The target is Plasmid stabilisation system protein, from Pseudomonadota.

Target sequence: MIVHLLPEAIVDLENVGDYIALDNPRRAVTFIQELRDKCLSLADMPYAFPIVPRYERFGIRHRIYGNYQIFYRVVESDERIDIVHILHSARNYAAILFP

Starting nanobody, numbered sequentially along the chain: AVQLQASGGGFVQPGGSLRLSCAASGFDFDLYAMGWFRQAPGKEREFVSAIRGGGGITYYADSVKGRFTISRDNSKNTVYLQMNSLRAEDTATYYCARAVWFIGNTDGIDEGFDVWGQGTQVTVSS

Every structure and outcome here is computed, and none is measured.

Does I103V cost us anything in predicted binding to the target?

Prediction: No, binding holds, and the start remains the incumbent, the design to beat. In the binder's CDR3, I103 grazes target P25 and V29, while the shorter valine brushes target D18 and A21. Such light contact suggests there is little to lose.

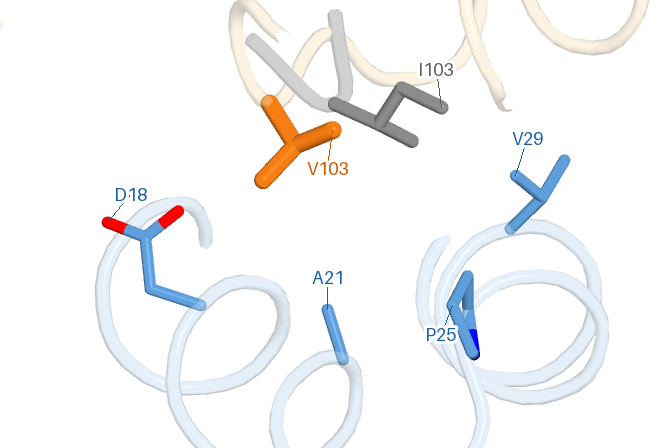
I103V near target D18, A21, P25 and V29, with the old side chain gray, the new one orange and target residues blue. Throughout, dashed lines are the polar contacts of just the one model drawn; the description keeps to bonds found in a majority of the models.

Does W101K bring about stronger binding than the incumbent's?

Prediction: No, binding weakens greatly. This CDR3 tryptophan lies against target E14, G17, D18, A21, A28 and I32, whereas the lysine mutant cannot be placed reliably. A slim, charged chain probably cannot replace a broad ring on this helical surface.

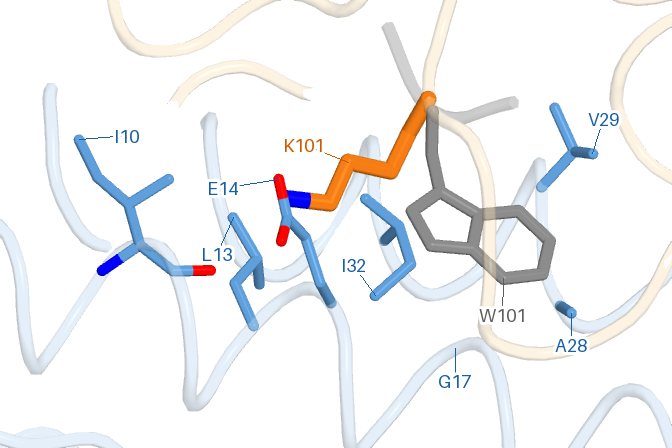
W101K overlaid on the earlier pose, with target I10, L13, E14, G17, A28, V29 and I32.

Would the E111G mutant be a stronger or a weaker candidate for binding?

Prediction: Neither; it seems equivalent and is not kept. E111 in CDR3 only skims target R26, so glycine, which makes no lasting contact, gives up little.

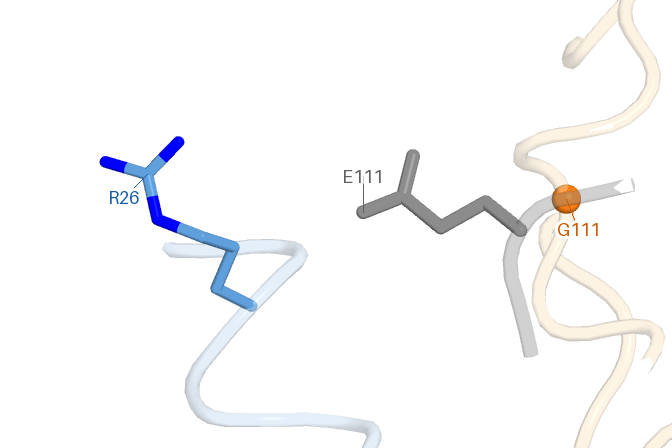
E111G beside target R26.

What does G112I do to the strength of the complex?

Prediction: It strengthens it, and this mutant becomes the incumbent. Neither residue at this CDR3 position keeps contact with the target. Elsewhere, binder V100 gains packing against target I32, while binder W101 gains a hydrogen bond to target D18 and binder I103 settles against that same aspartate. Replacing a flexible glycine may help indirectly by steadying the loop.

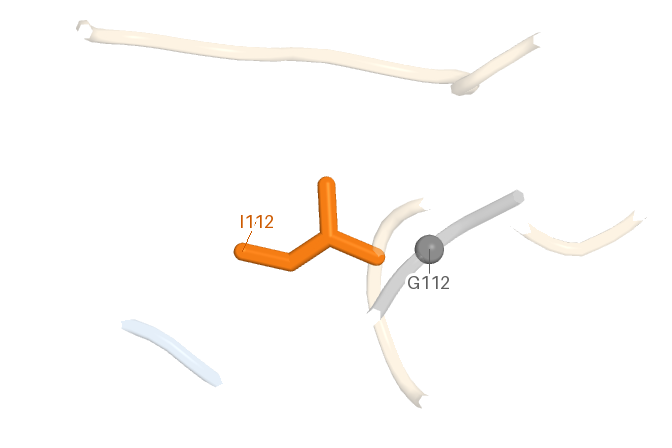
G112I, with no target residue close enough to draw.

Does R52K cost us any binding?

Prediction: Yes, a great deal. R52 in CDR2 rests against target E14 and forms a salt bridge with target D18; with lysine, no dependable binding arrangement emerges. The charge is unchanged, so arginine's reach or its flat guanidinium group probably matters.

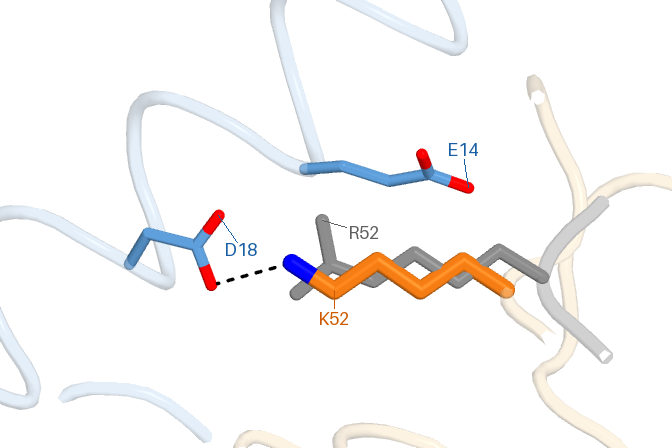
R52K with target E14 and D18.

Does E111Y bring about tighter binding than the incumbent's?

Prediction: No, binding is far weaker. In this incumbent, binder E111 forms a salt bridge with target R26, and the tyrosine mutant has no reliable placement. Since glycine is tolerated in the starting design, the bulky ring may be more to blame than the missing bridge.

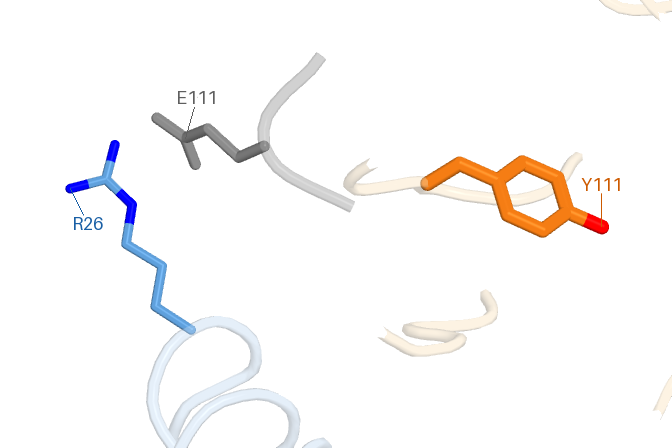
E111Y overlaid on the earlier pose, beside target R26.

Would E111K make a stronger or a weaker binder?

Prediction: Neither, it seems, and the incumbent stays. Lysine loses the salt bridge to target R26 and forms no steady contact in its place. Tolerance of a charge reversal suggests that this bridge is dispensable.

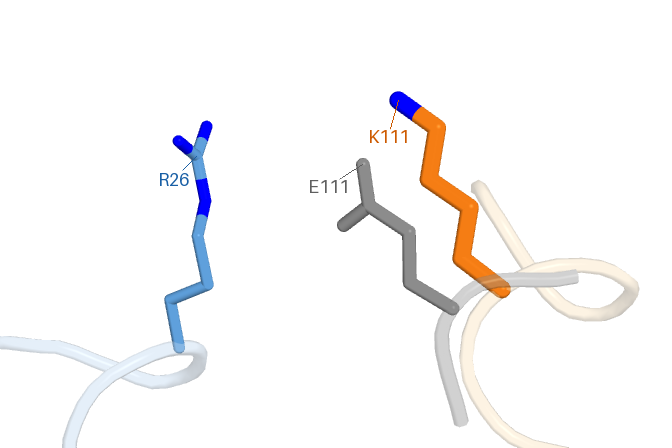
E111K beside target R26.

What does R52I do to the strength of the complex?

Prediction: It weakens it sharply. Short, nonpolar isoleucine cannot reproduce arginine's salt bridge to target D18, and the mutant's position is uncertain. Together with R52K, this points to a need for arginine itself beside target E14 and D18.

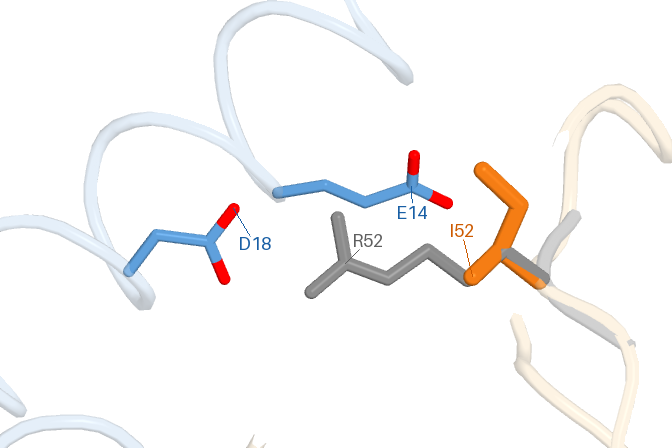
R52I overlaid on the earlier pose, with target E14 and D18.

Does V100P cost us anything in binding?

Prediction: No, binding holds, though the swap is not carried forward. V100 in CDR3 sits against target I32, Q33 and R36. Proline meets target V29 and Q33 and makes a backbone hydrogen bond to target R36. Binder L31 also gains a backbone bond to that arginine, while binder Y32 loses its bond and packing there. The gains and losses may cancel.

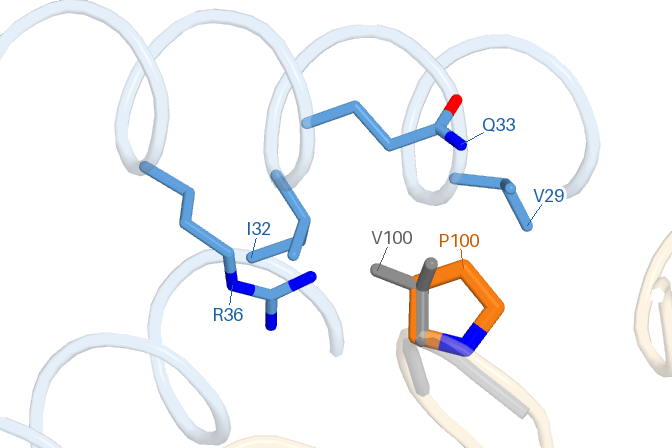
V100P with target V29, I32, Q33 and R36.

Does W101K bring about stronger binding now that G112I is in place?

Prediction: No, binding again falls steeply, and the mutant cannot be positioned with confidence. Here the tryptophan adds hydrogen bonds to target D18 and the backbone of target E14 to its broad packing. Lysine's charge might suit those acidic neighbours, but it apparently cannot make up for the ring.

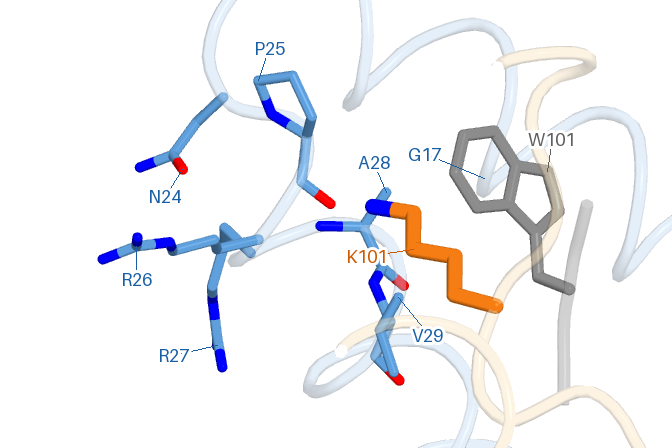
W101K overlaid on the earlier pose, with target G17, N24, P25, R26, R27, A28 and V29.

Would the Y32W mutant be a stronger or a weaker candidate?

Prediction: It seems equivalent, so tyrosine stays. Y32 in CDR1 lies against target R36 and hydrogen-bonds to it, whereas tryptophan makes only glancing contact. That bond appears optional, at least with another aromatic residue in place.

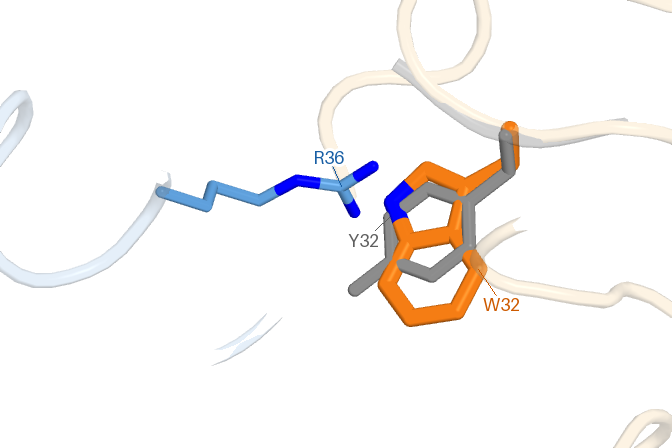
Y32W beside target R36.

What does Y32R do to the strength of the complex?

Prediction: It weakens it greatly. Arginine gives up tyrosine's hold on target R36 and finds no lasting partner. Binder V100 also loses its packing against target I32 and Q33, as does binder W101 against target D18. Repulsion between the two arginines could explain a disturbance that reaches CDR3.

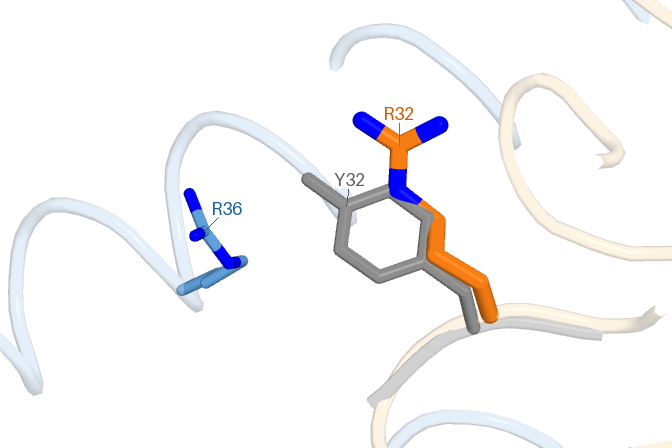
Y32R beside target R36.

Does G54V cost us any binding?

Prediction: Yes, the loss is large. G54 in CDR2 hydrogen-bonds through its backbone to target E14, and the valine mutant yields no trustworthy pose. A side chain may crowd this close approach or disfavor a backbone shape that glycine adopts easily.

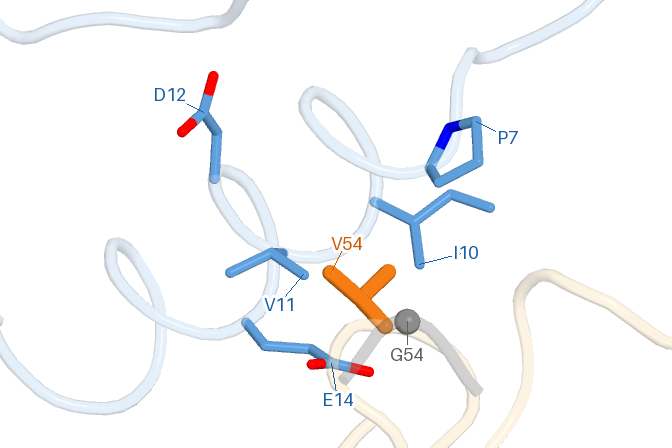
G54V overlaid on the earlier pose, with target P7, I10, V11, D12 and E14.

Does G53E bring about stronger binding than the incumbent's?

Prediction: No, binding is much weaker. Binder G53 also offers a backbone hydrogen bond to target E14, and with glutamate the complex is poorly defined. Added bulk and a negative charge near that target acid are both plausible causes, which this swap cannot separate.

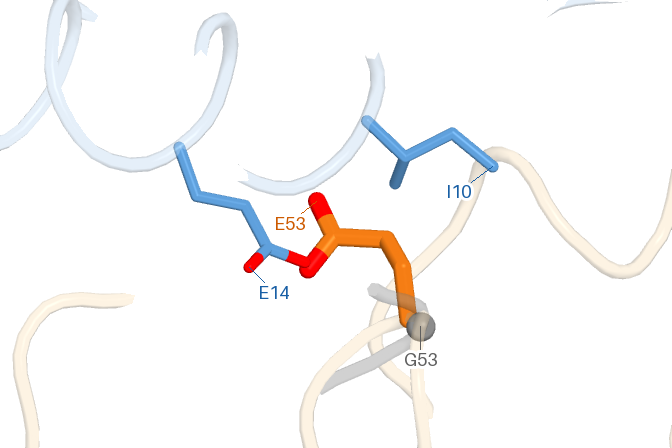
G53E overlaid on the earlier pose, with target I10 and E14.

Would G55S make a stronger or a weaker candidate for binding?

Prediction: Stronger, it seems, and the swap joins G112I in the incumbent. G55 in CDR2 only brushes target V11 and E14, while serine hydrogen-bonds to that glutamate through both backbone and side chain. A small hydroxyl group suits a carboxylate, and the gain appears to outweigh the loss of binder G53's backbone bond to the same residue.

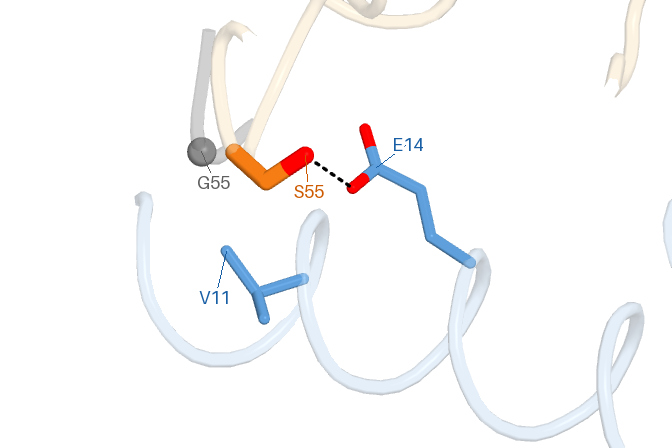
G55S with target V11 and E14.

What does I103N do to the strength of the complex?

Prediction: It strengthens it, and the swap is carried forward. Binder I103 rests against target D18, whereas asparagine only grazes target D18 and A21. These contacts do not explain the gain, although a polar side chain may be easier to accommodate beside an aspartate than isoleucine or valine.

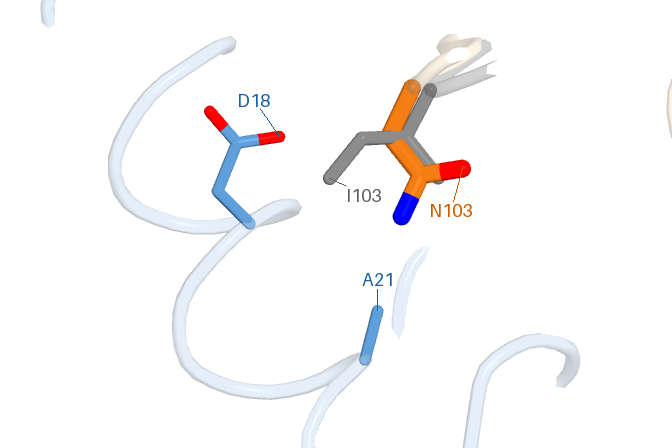
I103N with target D18 and A21.

Does G54L cost us anything in binding to the target?

Prediction: Yes, binding weakens, and the incumbent stands. Leucine trades glycine's backbone bond to target E14 for packing against target L13 and E14, and the binder shifts. Binder D28 gains a salt bridge to target R36. Binder L31 leaves target L5 and I10 and meets target Q33, while binder Y32 loses its bond to target R36 and meets target V29. The new contacts apparently do not repay the displacement.

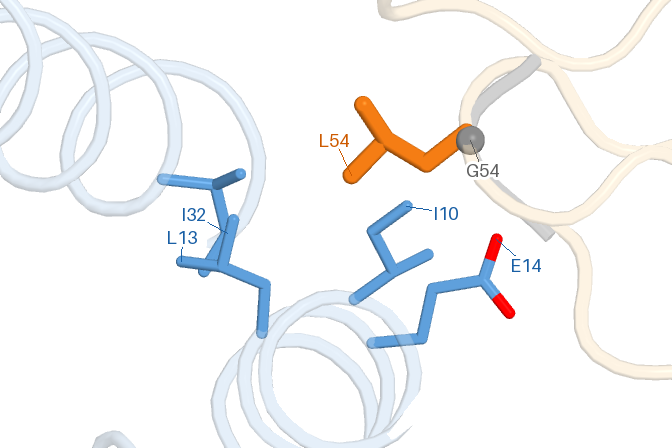
G54L with the old binder overlaid on the new pose, showing target I10, L13, E14 and I32.

The best design overall is G55S/I103N/G112I, which is predicted to bind far better than the start and has a confidently modelled interface.

Final sequence: AVQLQASGGGFVQPGGSLRLSCAASGFDFDLYAMGWFRQAPGKEREFVSAIRGGSGITYYADSVKGRFTISRDNSKNTVYLQMNSLRAEDTATYYCARAVWFNGNTDGIDEIFDVWGQGTQVTVSS

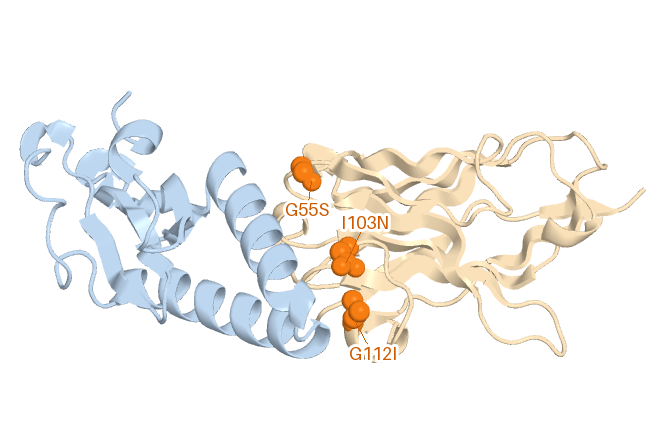
The whole final complex, with the target pale blue, the binder pale orange and side chains that differ from the start as orange spheres.

For this target, the predictions favor a binder built around the acidic helical pair, target E14 and D18. Binder W101 supplies a broad ring that hydrogen-bonds to both and extends to target A28 and I32. CDR2 supplies arginine at 52 for the salt bridge, glycines at 53 and 54, and a small hydrogen-bond donor, serine, at 55. Alongside, binder L31 covers target L5, I10 and R36, an aromatic residue at binder 32 faces target R36, and binder V100 meets target I32, with proline a tolerated alternative. In CDR3, asparagine at 103 and isoleucine at 112 are favored despite little or no direct contact.

The predictions argue against lysine at binder 101, lysine or isoleucine at 52, glutamate at 53, valine or leucine at 54, and arginine at 32. Binder position 111 appears not to need its negative charge, but tyrosine there is best avoided.